The site on the tellurite resistance protein TerB poses a mixed chemical problem: acidic, basic and aromatic side chains share a patch of helices and loops. A binder must cover the greasy parts while making up for the water it strips from the charged ones. Here the binder is a nanobody, and all structures and binding changes come from computation, with nothing measured.

Target: MGFAVEKSRTIISAMILGRKVTAQDVAWLRREVFADGEVTRESAEELFAVVRAGMSNAPEWTELFVELITDYVVWQSRPTGVVTDEEAEWLIGRADECKSLDALAALVNVLAEAHRAPQWFVTAVRARALQWPGVEAALRARA

Starting nanobody: QVQLQESGGGLVQAGGSLRLSCAASGNTFSLLMMGWYRQAPGKEREFVAAIKSYGRTFYADSVKGRFTISRDNAKNTVYLQMNSLKPEDTAVYYCASLKYGYWGQGTQVTVSS

This is the structural model for those sequences.
């Protein structure tokens, strides 16, 4: 376990405890923690914990969060480019715990980037988007 | 609207190399996630490689280590460098932006044994 991983846990712990995520924090996380692009289940859980904290974070946080969750679910899980039933169930569960536009944005982007996804997942994402008219319109244009 | 045009396909011996190009027109290319997909006769289309707008790349297991996807945003072009080609790589190759539903018309790659 490297130095950057231990330092990232300290920073992420503060964000989970309610410290607002700034654009500078996002730049640091990209450069020092996620430079190789690898996202573990453990990291993905921590990213969701930050979103669950409910802070009004910088817009760059939403971009990073959506990118990393999508990479984990779609691009790093096997088969590559495919949302599996197991990952879809996990993702929906974590998103439901958040009640957050960040989590919904991640669901929408996962669906948009995946080559294949379970039909129940497609339906579930669309149902959740109905509560947010701007997101629903974006999903309808894609269908 | 974005139009995608593949080129660079052809006939090559096993072990050889080809470089495919995909030229994009009519939109802001630098913002698109781009990918390569392939379809052999009688088979379903399969994912080959993807490149995010910011440059991160992903590959199907069957091509990892042999194929390299890249992009040149100044030329609005995506490339697929295919090395160590095998007969199993024989297919029509499509360039695409799945997020926006754009597809090229395809270019044939045939790898002879």

Numbering runs sequentially along each chain, without an antibody scheme. Every mutation is in the nanobody, and each trial is compared with the current lead, initially the starting design.

Q: If the current lead acquires Y54L, which way does predicted binding move?

A: Probably nowhere. In CDR2, Y54 only grazes the target's E67, and leucine finds no lasting partner, so there seems little to lose. Framework R45 gains a backbone hydrogen bond to the target's H115, but the lead stays unchanged.

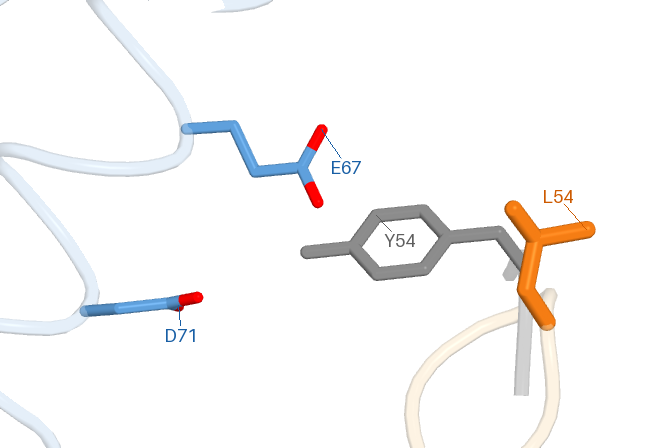
Y54L near the target's E67 and D71, with the old side chain gray, the new one orange and target residues blue. Only one of the repeated predictions is pictured each time, with dashes for its possible hydrogen bonds; the text goes by what most predictions agree on, which may be fewer bonds.

Q: True or false: the R56I variant is predicted to outperform the current lead.

A: False, it should underperform. R56 in CDR2 forms a salt bridge with the target's D71, rests against G37 and hydrogen-bonds to its backbone. Isoleucine merely brushes G37, and framework Y37 loses the target's H115. Removing the charge and hydrogen-bond donors probably explains the loss.

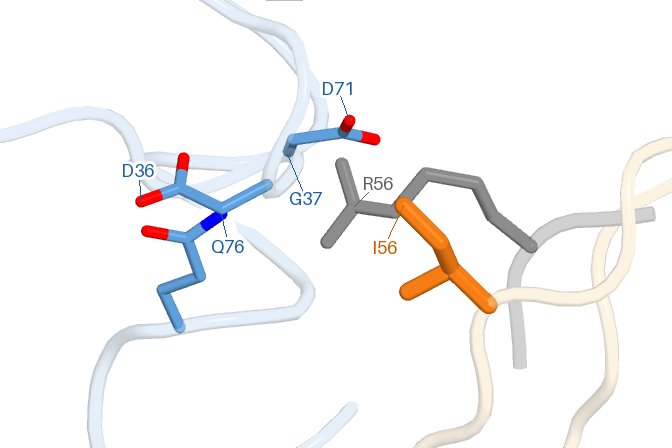
R56I with the target's D36, G37, D71 and Q76.

Q: Does M33S damage the modelled interface?

A: No, it likely benefits binding, and it is carried forward. M33 in CDR1 lies against the target's W75 and E113, whereas serine holds no contact. The nanobody's L98 shifts from the target's H115 to W75, R45 gains a backbone hydrogen bond to H115, and K99 loses its salt bridge to E113. Removing methionine's bulk may let neighbouring side chains fit better.

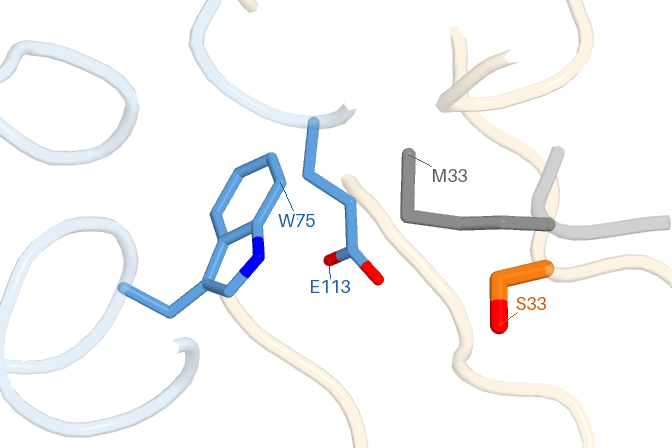
M33S with the target's W75 and E113.

Q: Gain, loss or no change from G101R?

A: No predicted change. Neither glycine nor arginine at this CDR3 position keeps hold of the target. Nearby K99 and Y100 pick up contacts with the target's E113, including a hydrogen bond from Y100 to its backbone, without evident benefit. G101 stays.

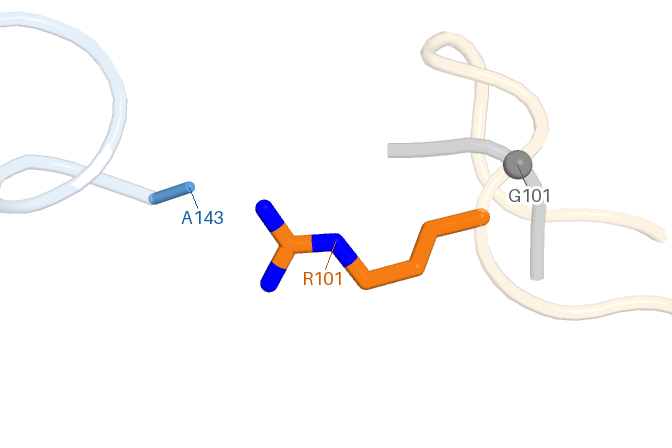
G101R with the target's A143.

Q: Would L98I help or hurt the interaction?

A: Help, in the prediction, and it joins M33S in the current lead. Leucine at this CDR3 position touches the target's W75; isoleucine reaches both W75 and E113. The two are equal in size, so branching closer to the backbone presumably gives a better fit.

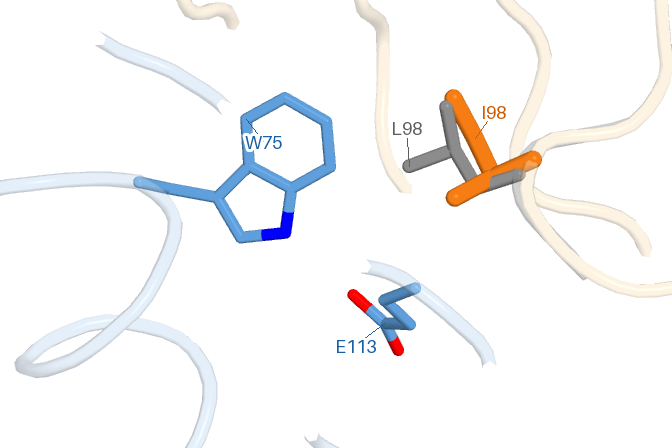
L98I with the target's W75 and E113.

Q: Is A50F favourable or unfavourable for binding?

A: Strongly unfavourable, as modelled. Both alanine and phenylalanine at this CDR2 position meet the target's W75, but with the ring present, the nanobody's I98 loses both W75 and E113. The extra bulk probably crowds the space, and a new hydrogen bond from Y54 to the target's E67 does not compensate.

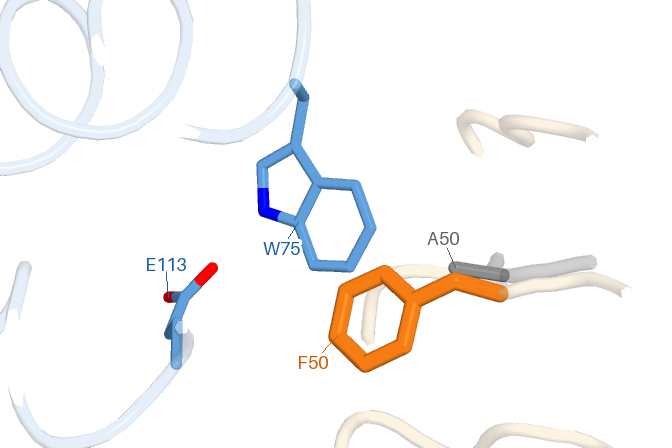
A50F with the target's W75 and E113.

Q: Suppose the current lead takes on Y102F: where does predicted binding go?

A: It most likely stays flat. This CDR3 position has no persistent target contact with either ring, so the hydroxyl appears to do nothing at the interface. Y102 remains.

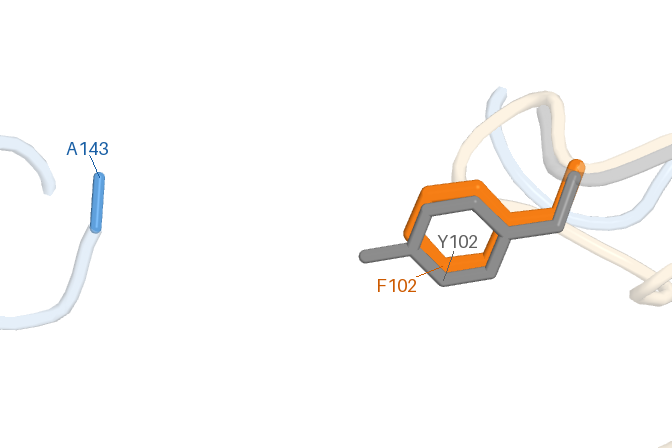
Y102F with the target's A143.

Q: True or false: the I98A variant would beat the current lead.

A: False, it is predicted to fall far behind. Isoleucine sits against the target's W75 and E113, and alanine keeps neither contact. A lone methyl group probably leaves a gap where hydrophobic surfaces had met.

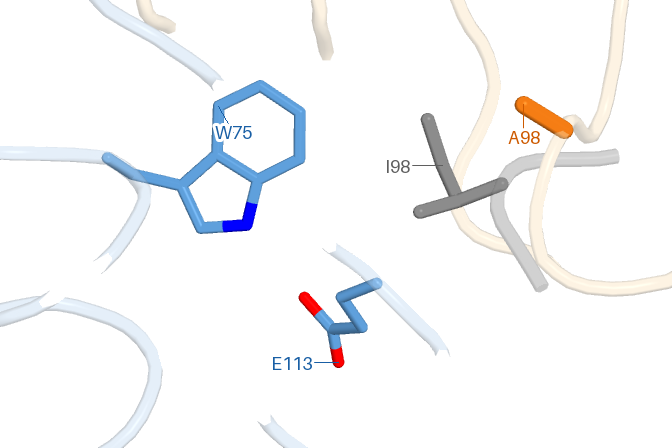
I98A with the target's W75 and E113.

Q: Can you tell whether F58N harms the interface?

A: Yes, predicted binding suffers badly. F58 in CDR2 leans on the target's W75. With asparagine, the complex cannot be placed reliably, so its contacts are unknown. A small polar amide is plausibly a poor substitute for a ring beside tryptophan.

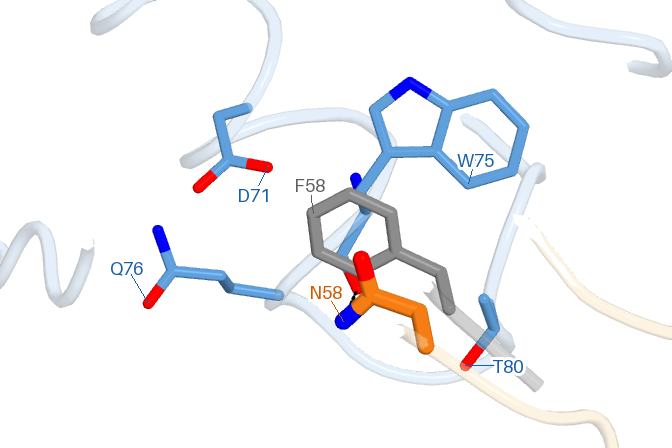
F58N with the target's D71, W75, Q76 and T80.

Q: Does Y100I bring a gain, a loss or no change?

A: No change is expected. Y100 in CDR3 rests against R142 and A143 at the target's C-terminus, and isoleucine lets both go. That contact apparently contributes little, perhaps because chain ends tend to be mobile. The lead keeps Y100.

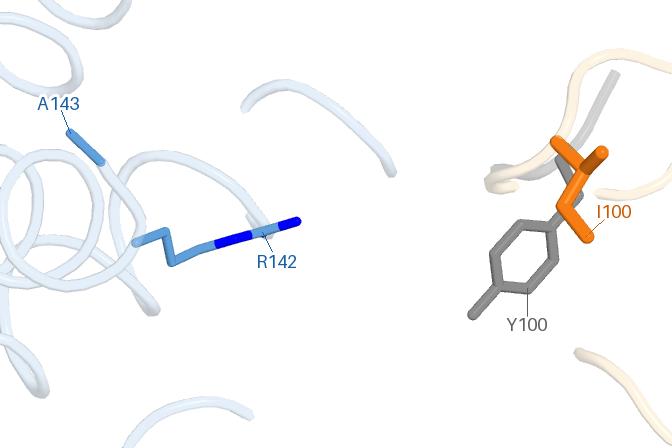
Y100I with the target's R142 and A143.

Q: Would I98V help or hurt binding?

A: Hurt, and by a large predicted margin. Valine gives up isoleucine's contacts with the target's W75 and E113 and only skims A112 and A114. It branches like isoleucine but has one carbon fewer, suggesting that this position needs reach as well as shape.

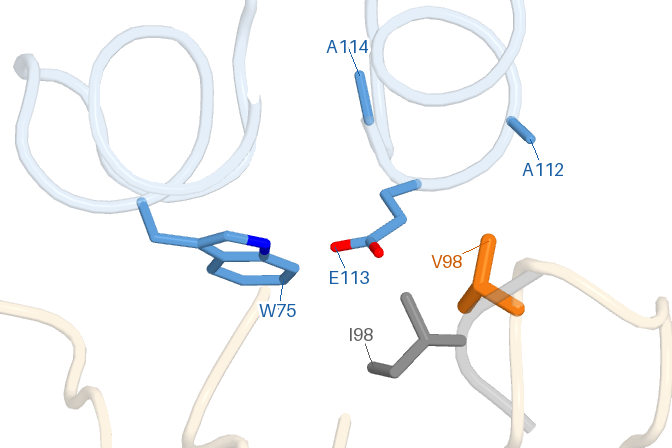
I98V with the target's W75, A112, E113 and A114.

Q: State whether Y100F is favourable or unfavourable.

A: Neither; it looks neutral in the model. Phenylalanine retains the ring yet also loses touch with the target's R142 and A143. As with isoleucine, those contacts seem dispensable, and the lead is unchanged.

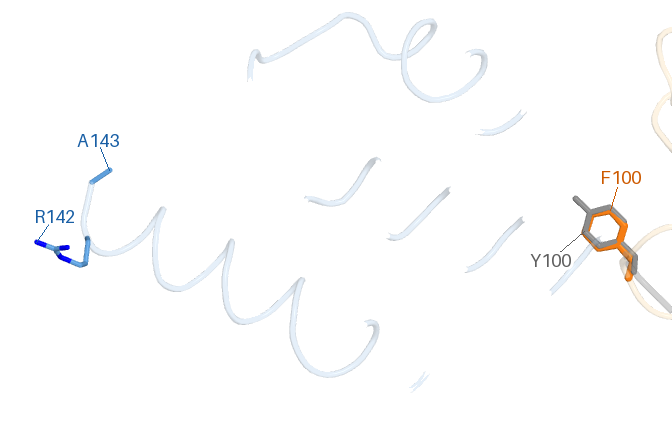
Y100F with the target's R142 and A143.

Q: If the current lead acquires Y54R, which way does predicted binding move?

A: Upward, most likely, and the mutation is kept. In this lead, Y54 touches the target's E67 and hydrogen-bonds to D71. Arginine instead forms a salt bridge with E67 and lies against the target's R30, while the nanobody's R56 gains a hydrogen bond to Q76. The charge pair, which neither tyrosine nor leucine can offer, seems to outweigh any repulsion from R30.

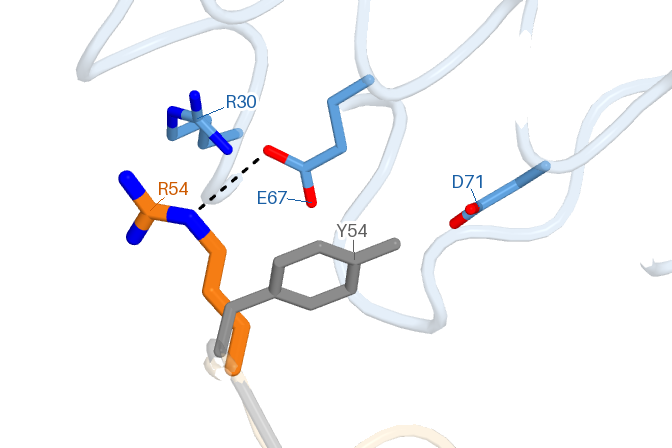
Y54R with the target's R30, E67 and D71.

Q: True or false: the Y102V variant would outdo the current lead.

A: False, the two are predicted to tie. Valine, like tyrosine, stays clear of the target, so even the ring appears unnecessary here. Y102 is retained.

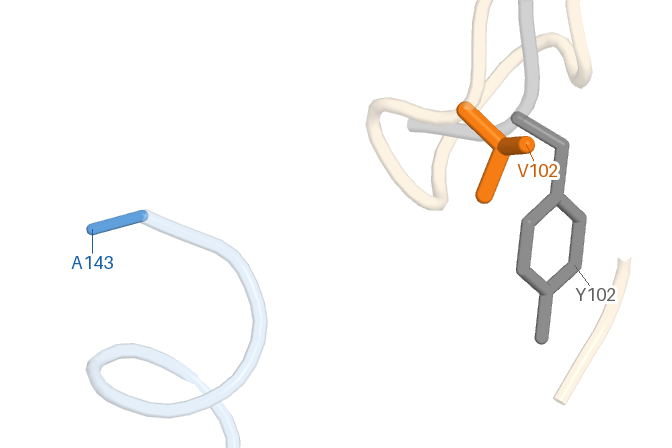
Y102V with the target's A143.

Q: Does K52E damage the interface?

A: Yes, computed binding drops sharply. K52 in CDR2 forms salt bridges with the target's D71 and E113 while lying against W75. The glutamate variant yields no trustworthy binding geometry. A negative charge between two acids would probably turn attraction into repulsion.

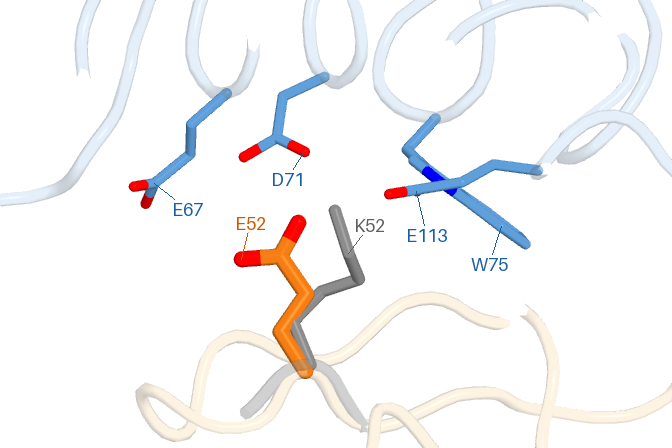
K52E laid onto the earlier design's pose, with the target's E67, D71, W75 and E113.

Q: Gain, loss or no change from T28M?

A: No change, by prediction. Neither threonine nor the longer methionine at this CDR1 position settles against the target, so the added hydrophobic surface apparently goes unused. T28 stays.

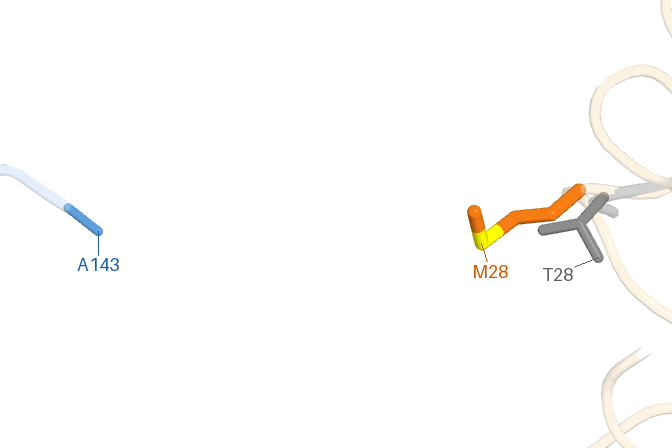
T28M with the target's A143.

The best design overall carries M33S, L98I and Y54R. It is predicted to bind far better than the start, with a confidently modelled interface.

Final nanobody: QVQLQESGGGLVQAGGSLRLSCAASGNTFSLLSMGWYRQAPGKEREFVAAIKSRGRTFYADSVKGRFTISRDNAKNTVYLQMNSLKPEDTAVYYCASIKYGYWGQGTQVTVSS

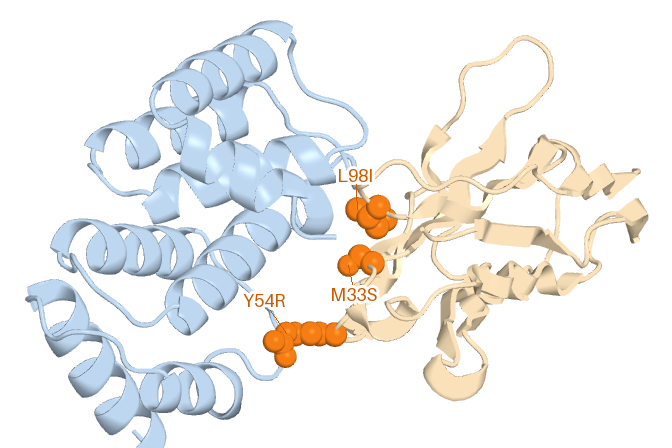
The whole final complex, with the target pale blue, the nanobody pale orange and side chains that differ from the start as orange spheres.

The predictions favour a close fit around the target's W75: on the nanobody, an aromatic ring at 58, isoleucine at 98, and small side chains at 33 and 50. They also favour positive charges facing the target's acids, with K52 pairing with D71 and E113, R54 with E67, and R56 with E38 and D71.

Framework F47 also touches the target's W75, and E44 and D61 pair with the target's R116 and R78, though these positions are untested. The mutations tried at nanobody positions 28 and 100 to 102 make little predicted difference.

The models argue against a bulky ring at 50, a shorter side chain at 98, a small polar one at 58, a hydrophobic replacement for R56, and an acid at 52.